The target is a DUF1840 domain-containing protein from Inhella: MLTVFRSKAGADVLMVSAHAKALLEAMGREPAPQGVFRGPQLAEALANWAQWVPPPPAEAAPEETEDESPVTGLRQRAWPVCELLRRAQAQGVDVVWLPA

The starting antibody Fv, with heavy and light chains each numbered sequentially: VH: QVHLVQSGAEVKKPGASVKVSCKASGYTFTRYAIHWVRQAPGQRLEWMGWIGGKLGYTRYSQKFQDRVTITRDTSASTAYMELSSLRSEDTAVYYCALPSDTDDADSLGIWGQGTMVTVSS VL: DIVMTQSPDSLAVSLGERATINCKSSQNLFNSDLGKNYLAWYQQKPGQPPKLLFYWGSTRASGVPDRFSGSGSGTDFTLTISSLQAEDVAVYYCHQSYNWALTFGGGTKVEIK

Backbone model:
């Protein structure tokens, strides 16, 4: 399943839905199949993301299990979404997410 | 329970300023924007602006942007609205409000009790 | 700026009868990606702050009785009270939030005939 992040501020950003759920949680949002960041929600999402720390790896989580983890590599995968959020905040436009 | 408690009624002369406080409890103070809305007697509700997020960005309505300042003190869980250069037309009840627990809406589900500000000479 | 126009300014309705309140925006409030309208309805009784009734046009807020319904899309919206009760005497406001600024309509005063 893919989630698309969409805004007038830039091109669509596609993300595997499990990764998008992890990102939304890290940004302080209750995960849902669709939603919107607007106004103060954009600023708060970026602030929560700036403070996000990945959970420590599980003691019994080998690299193959971590490759399937929605939080593994989230900082790298989130970069395009965070850039879209920053542009949207600067332009005063919404960012929506929805099933692709 | 989320509660917004505002400061008491004020009487001001034209040309003065007023600063209304709004103390929040029952939620993480920086999680939601706080909006300010006023209502003159017998008139419609007028949105004045909001302050939100950890960064404290503000947005003001065009009507008030030259005279209103919205601030907050996160350590006191309190937002403030200051309106300067008061006129008799600024006589109104001033409300603080915040979104209810509905995602993604700027729909104001939680309101303070209101603060009457009377501007008279 | 988005202008919100309510009609009528006031209406008197007999107990148990239907009340219909209209709200029109100067711009489309529909977000086609989400399928939602940035339109809310509020009830305000004398001496009280407003109470949220509906958001996203037709989504019911918690604790709002079933006799209330919100409908419409785009630029034209309706709040309906199917069977008016004495406790429904109030002023009703619509508001838009499409452009991150909140704009309220002029209000509709509902009274018992």
């Amino acid at each position: 399943m893919l989630t698309v992040f969409r805004s007038k501020a830039g091109a669509d950003v596609l993300m595997v839905s499990a990764h998008a759920k992890a990102l939304l949680e890290a940004m302080g949002r209750e995960p849902a199949p669709q939603g919107v960041f607007r106004g103060p929600q954009l600023a708060e999402a970026l602030a929560n993301w700036a403070q996000w720390v990945p959970p420590p790896p599980a003691e019994a989580a080998p690299e193959e299990t971590e490759d399937e983890s929605p939080v593994t590599g989230l900082r790298q995968r989130a970069w395009p979404v965070c850039e879209l959020l920053r542009r949207a905040q600067a332009q005063g436009v919404d960012v929506v997410w929805l099933p692709a | 329970q989320v509660h917004l408690v505002q400061s008491g009624a004020e009487v001001k002369k034209p040309g003065a300023s007023v600063k209304v406080s709004c103390k929040a409890s029952g939620y993480t103070f920086t999680r939601y924007a706080i909006h300010w809305v006023r209502q003159a007697p017998g008139q419609r509700l007028e949105w004045m602006g909001w302050i939100g997020g950890k960064l404290g960005y503000t947005r003001y309505s065009q009507k008030f942007q030259d005279r209103v300042t919205i601030t907050r003190d996160t350590s006191a869980s309190t937002a403030y609205m200051e309106l300067s250069s008061l006129r008799s037309e600024d006589t109104a009840v001033y409300y603080c409000a915040l979104p209810s627990d509905t995602d993604d809406a700027d729909s104001l589900g939680i309101w303070g009790q209101g603060t009457m500000v009377t501007v008279s000479s | 700026d988005i202008v919100m126009t309510q009609s009528p300014d006031s209406l008197a309705v007999s107990l148990g009868e239907r009340a219909t309140i209209n709200c029109k925006s100067s711009q489309n409030l529909f977000n086609s990606d989400l399928g939602k309208n940035y339109l809310a309805w509020y009830q305000q009784k004398p001496g009280q702050p407003p109470k949220l009734l509906f958001y996203w046009g037709s989504t019911r807020a918690s604790g709002v009785p079933d006799r209330f319904s919100g409908s419409g899309s785009g630029t034209d919206f309706t709040l309906t009270i199917s069977s008016l009760q004495a406790e429904d005497v109030a002023v009703y406001y619509c508001h838009q939030s499409y452009n991150w600024a909140l704009t309220f309509g002029g209000g509709t005063k509902v009274e018992i005939k």

Nothing here is measured; all structures and outcomes are computed predictions.

Problem: Which way does predicted affinity move with light W100F?

Solution: Sharply downward. In the starting design, our first parent sequence, this CDR-L3 tryptophan lies against target R38, G39, L42, G92 and V93 and hydrogen bonds to target D94. Phenylalanine is smaller and lacks the ring NH, which may explain why the variant cannot be placed reliably on the target.

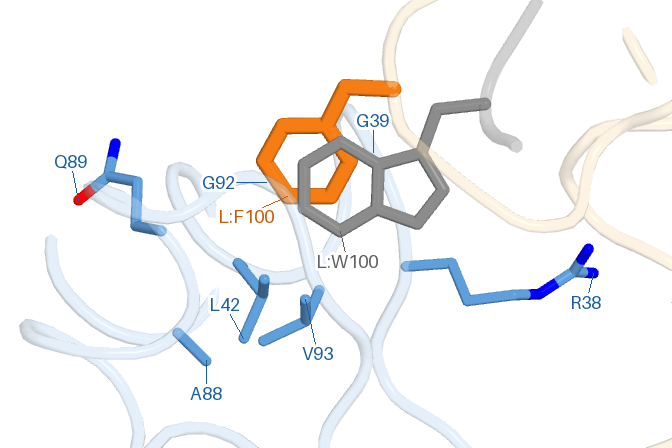
Light W100F near target R38, G39, L42 and V93, with the old side chain gray, the new one orange and target residues blue. Dashes in these pictures mark polar contacts in a single prediction; a bond that most other predictions lack is treated as absent in the text.

Problem: Is light D33R + W100H expected to outperform the parent sequence at binding?

Solution: No, it is predicted to underperform badly, and its binding position is uncertain. Light D33 forms a salt bridge with target R6, so arginine there would probably be repelled, while histidine offers less surface than tryptophan. Either replacement could be responsible.

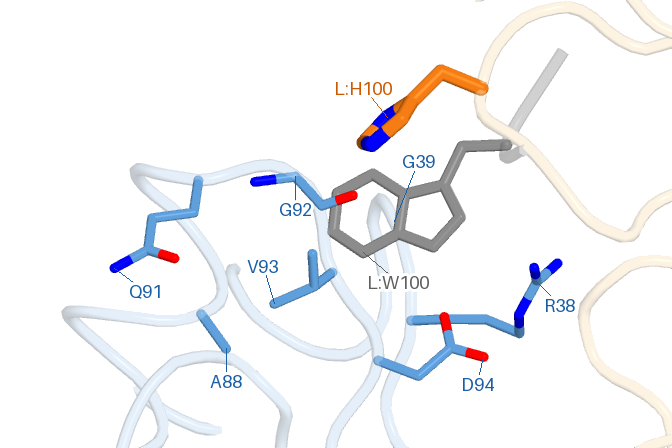
Light W100H, overlaid on the parent's pose, near target R38, G39, G92, V93 and D94.

Problem: What is the computed verdict on heavy G52V?

Solution: Beneficial. Glycine in CDR-H2 only grazes target P40, whereas valine rests against the proline ring, plausibly filling a nonpolar gap. The design improves even though heavy R31 now sits near the similarly charged target R29, and it becomes the parent sequence.

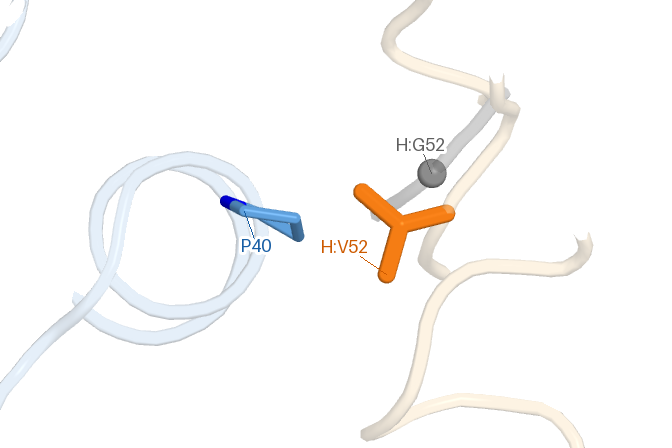
Heavy G52V beside target P40.

Problem: Where does light D33V stand against the parent sequence in predicted binding?

Solution: Far behind. The CDR-L1 aspartate pairs with target R6 and touches target V96. Valine could offer nonpolar contact but no charge, and no dependable arrangement emerges, suggesting that the salt bridge helps anchor the antibody.

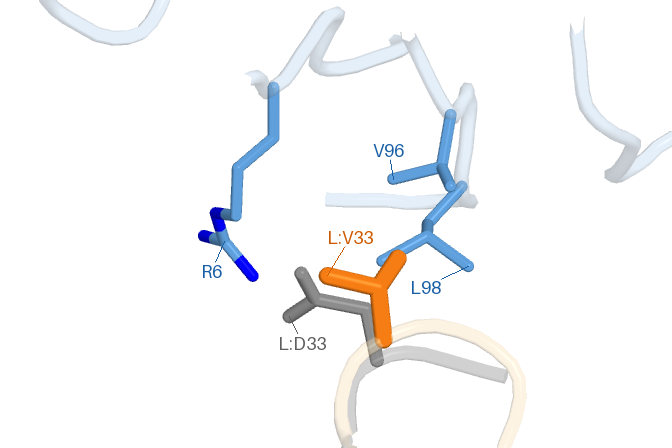
Light D33V, overlaid on the parent's pose, with target R6, V96 and L98.

Problem: How does light N31D + D33V affect the modelled bound state?

Solution: It is greatly destabilised. Light N31 only skims target D94 and V96, and an acid there evidently cannot stand in for the one removed from light position 33. The variant's placement is too uncertain to describe new contacts.

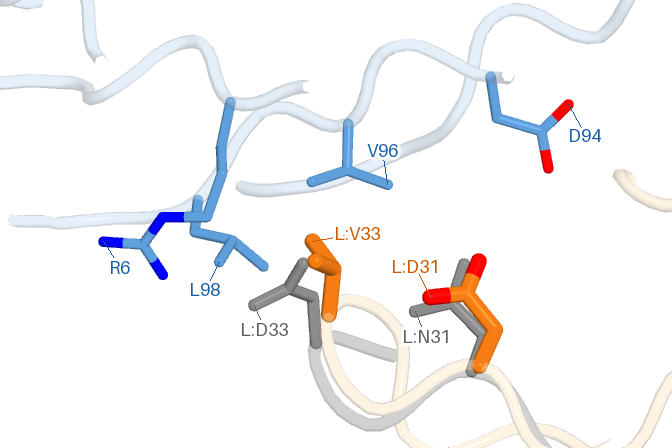
Light N31D + D33V, overlaid on the parent's pose, with target R6, D94, V96 and L98.

Problem: In which direction does heavy R31K + D106L move predicted affinity?

Solution: Upward. Heavy K31 makes no lasting contact, ending the close approach to positive target R29. In CDR-H3, heavy L106 trades a salt bridge with target R38 for packing against it. Heavy D104 gains contact with target V36 and a backbone hydrogen bond to target R38, while heavy R59 bonds to the backbone of target Q89. Less repulsion and better packing may both contribute, and both replacements enter the parent sequence.

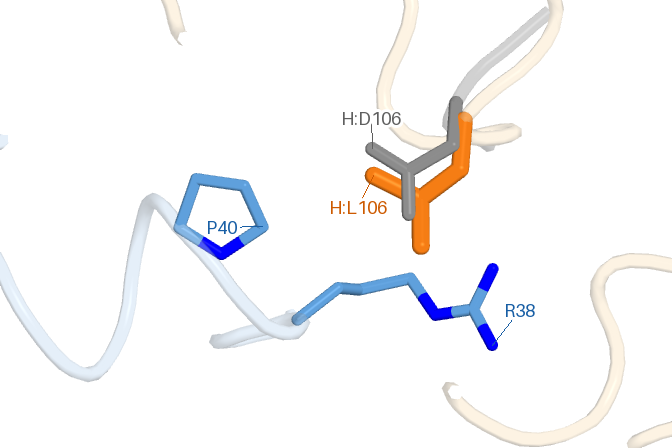
Heavy D106L with target R38 and P40.

Problem: Does light Y98V outperform the parent sequence in predicted binding?

Solution: No, they perform alike. Valine gives up a hydrogen bond to target K8 and a backbone bond to target R38. New bonds from light Y38 to target D94 and light S97 to target R38 may compensate. The parent sequence keeps its tyrosine.

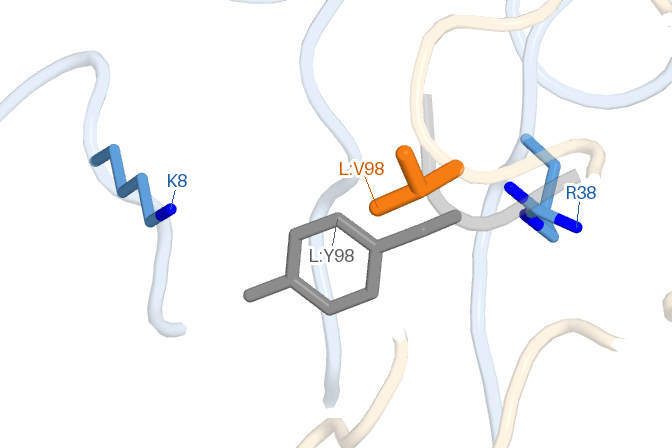
Light Y98V with target K8 and R38.

Problem: What verdict does the prediction give on heavy V52P + G53A + L106W?

Solution: Detrimental. Heavy W106 spreads across target R38, G39 and P40, and heavy A53 keeps the backbone bond to target E44, but heavy P52 scarcely reaches target P40. Heavy Y57 leaves target A47, and the hydrogen bonds from heavy R59 and D104 disappear. These losses seem to outweigh the broader contact, though no single replacement can be blamed.

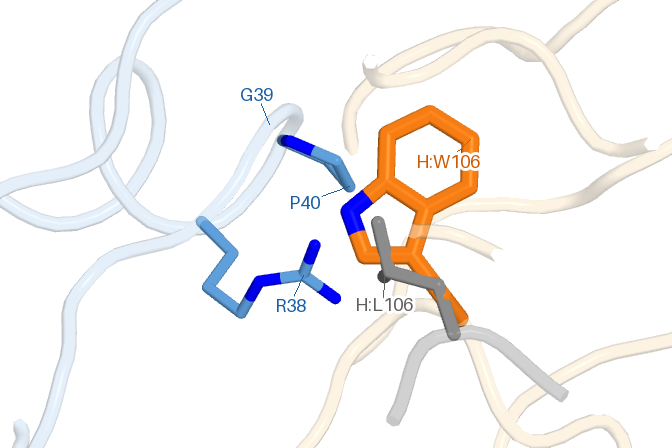
Heavy L106W with target R38, G39 and P40.

Problem: Where would you place heavy R59I + light Y98H relative to the parent sequence in predicted binding?

Solution: Level with it. Heavy I59 exchanges the bond to target Q89 for packing against target G39 and P40. Light H98 keeps the backbone bond to target R38 but loses target K8. Neighbouring contacts come and go, apparently in balance, and neither replacement is kept.

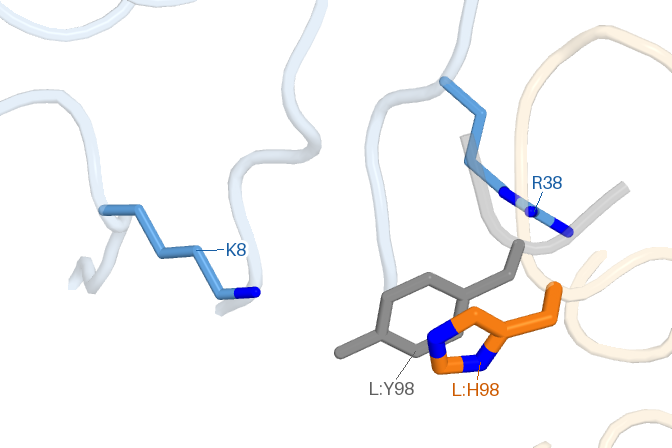
Light Y98H with target K8 and R38.

Problem: How would you characterise the impact of heavy L106Q + S107A on the modelled bound state?

Solution: It is destabilised. Glutamine still lies against target R38, heavy position 107 makes no persistent contact either way, and heavy D104 even gains a salt bridge with target R29. The contacts do not explain the decline.

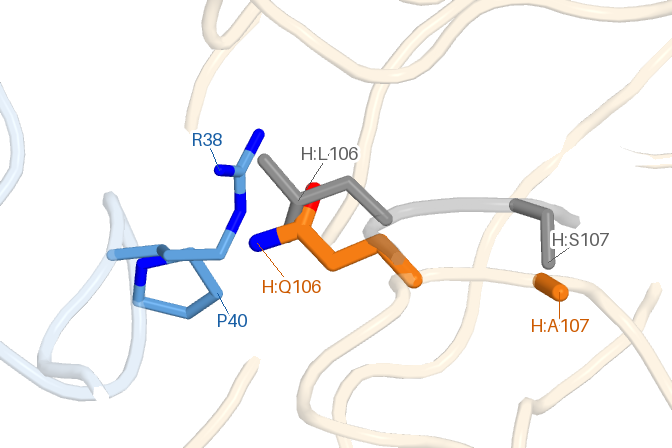
Heavy L106Q + S107A with target R38 and P40.

Problem: Which way does computed affinity go with heavy Y57I + T102N + S107T?

Solution: Upward. Heavy I57 retains contact with target A43 but loses target A47, and heavy positions 102 and 107 hold no steady contact before or after. Heavy D104 gains a salt bridge with target R29, perhaps through a shift in CDR-H3. That bridge also appears in the preceding design, so it cannot by itself explain the gain. All three replacements join the parent sequence.

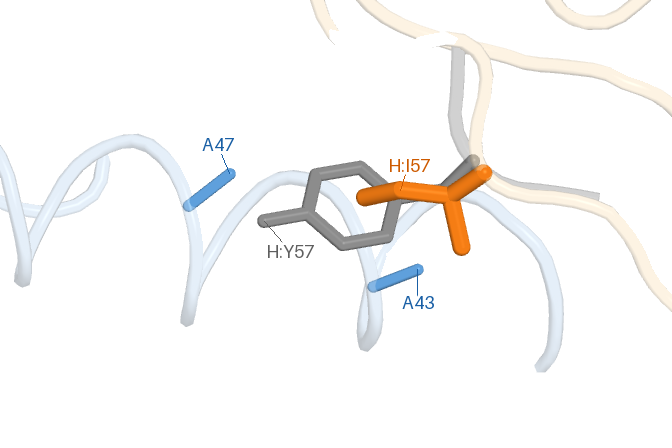
Heavy Y57I with target A43 and A47.

Problem: Is light W100M predicted to bind better than the parent sequence?

Solution: No, it underperforms. Methionine reaches target G39 and G92 but loses target R38, L42, Q89 and V93, along with the hydrogen bond to target D94. As with phenylalanine, the likely lesson is that this site suits a broad ring carrying a hydrogen bond donor.

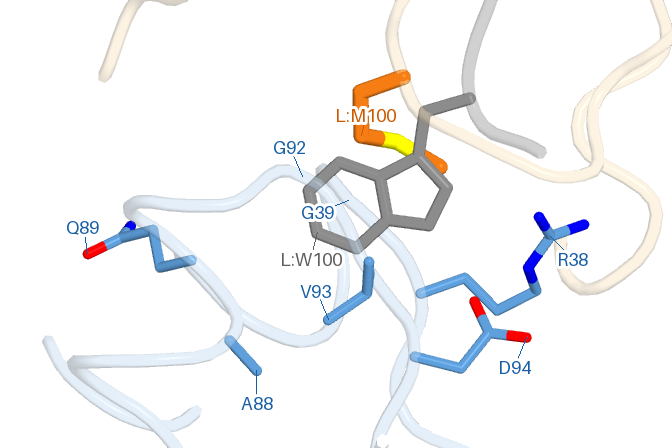
Light W100M with target R38, G39, Q89, G92, V93 and D94.

Problem: And the computed verdict on light N31L?

Solution: Detrimental. Asparagine and leucine both merely brush target V96, and light L34 gains contact with target Q34, so the contacts offer no clear cause. Asparagine might help shape CDR-L1.

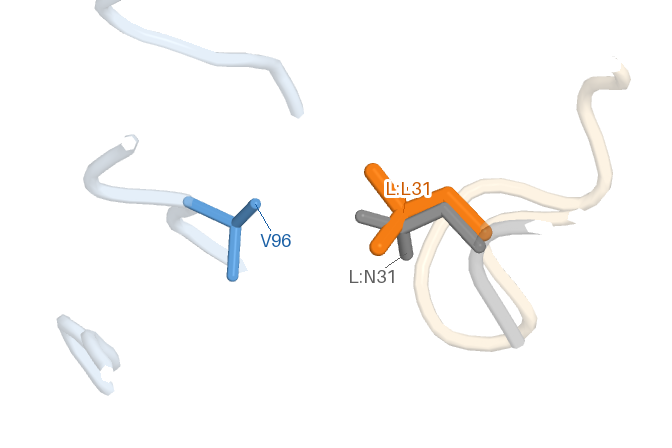
Light N31L beside target V96.

Problem: Where does heavy T30G + light S97M stand in predicted binding?

Solution: Behind the parent sequence. Heavy G30 loses a faint contact with target E44, while light M97 retains the backbone bond to target R38. Nearby, heavy A105 replaces light Y98 in bonding to that arginine, heavy L106 replaces heavy D103 against target Q41, and heavy V52 leaves target E44. The rearrangement may be costly, but either replacement could cause it.

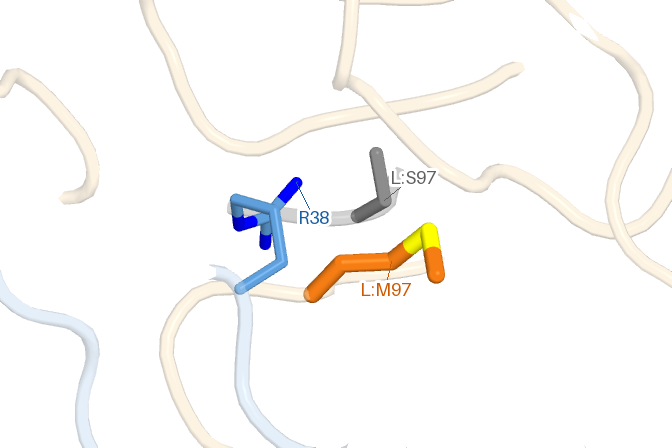
Light S97M beside target R38.

Problem: What does heavy A33P do to the modelled bound state?

Solution: Its stability is essentially unaltered. Both small nonpolar residues sit against target P40. Losing the heavy G53 bond to target E44 and the heavy D103 contact with target Q41 seems to cost little. Alanine stays.

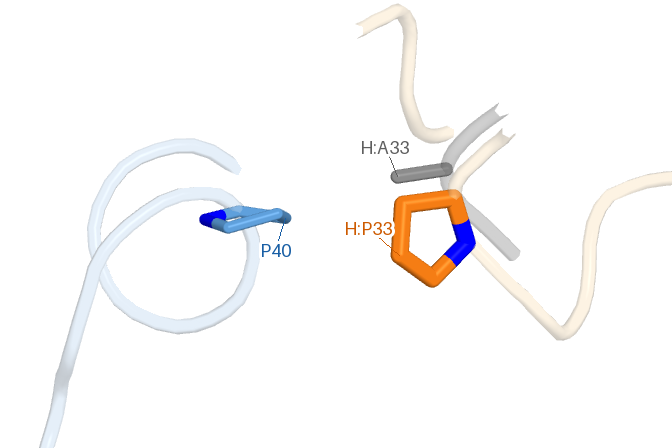
Heavy A33P beside target P40.

Problem: Where does predicted affinity move with heavy D103E?

Solution: Nowhere much; it stays put. The longer acid hardly meets target Q41, and the heavy G53 bond to target E44 lapses, again suggesting that both contacts are dispensable. The parent sequence is unchanged.

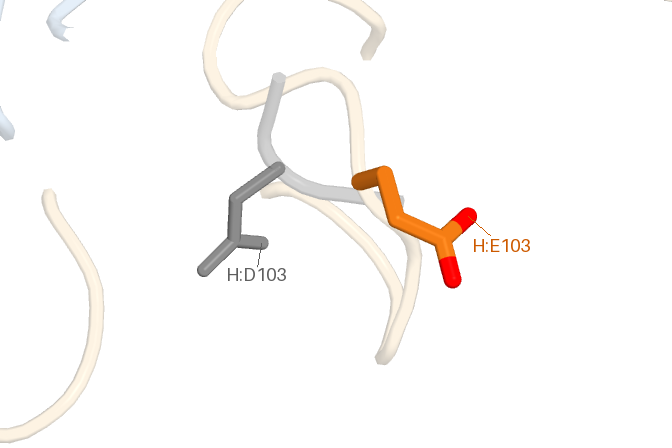
Heavy D103E, with the parent overlaid on the new pose and no target residue close enough to draw.

The best design overall carries heavy R31K + G52V + Y57I + T102N + D106L + S107T and the original light chain. It is predicted to bind far better than the start, with moderate confidence in its interface.

Its sequence is: VH: QVHLVQSGAEVKKPGASVKVSCKASGYTFTKYAIHWVRQAPGQRLEWMGWIVGKLGITRYSQKFQDRVTITRDTSASTAYMELSSLRSEDTAVYYCALPSDNDDALTLGIWGQGTMVTVSS VL: DIVMTQSPDSLAVSLGERATINCKSSQNLFNSDLGKNYLAWYQQKPGQPPKLLFYWGSTRASGVPDRFSGSGSGTDFTLTISSLQAEDVAVYYCHQSYNWALTFGGGTKVEIK

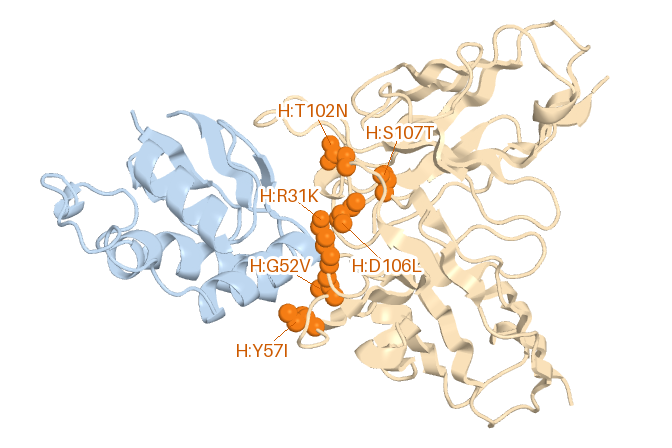
The whole final complex, with the target pale blue, the binder pale orange and side chains that differ from the start as orange spheres.

What, then, does this target want? The predictions favor tryptophan at light position 100, spanning target R38, G39, G92 and V93 and bonding to target D94, and aspartate at light position 33, facing target R6. They also favor keeping light N31. On the heavy chain, they favor valine at position 52 against target P40. Leucine at heavy position 106 against target R38 and isoleucine at heavy position 57 against target A43 are supported only in combination with other replacements. Target R38 is a hub, held by packing and by backbone hydrogen bonds from heavy D104 and light S97 and Y98.

Heavy positions 33 and 103 and light position 98 tolerate the replacements tried. The predictions argue against shrinking light W100, removing the charge of light D33 and, more tentatively, placing a positive side chain close to target R29.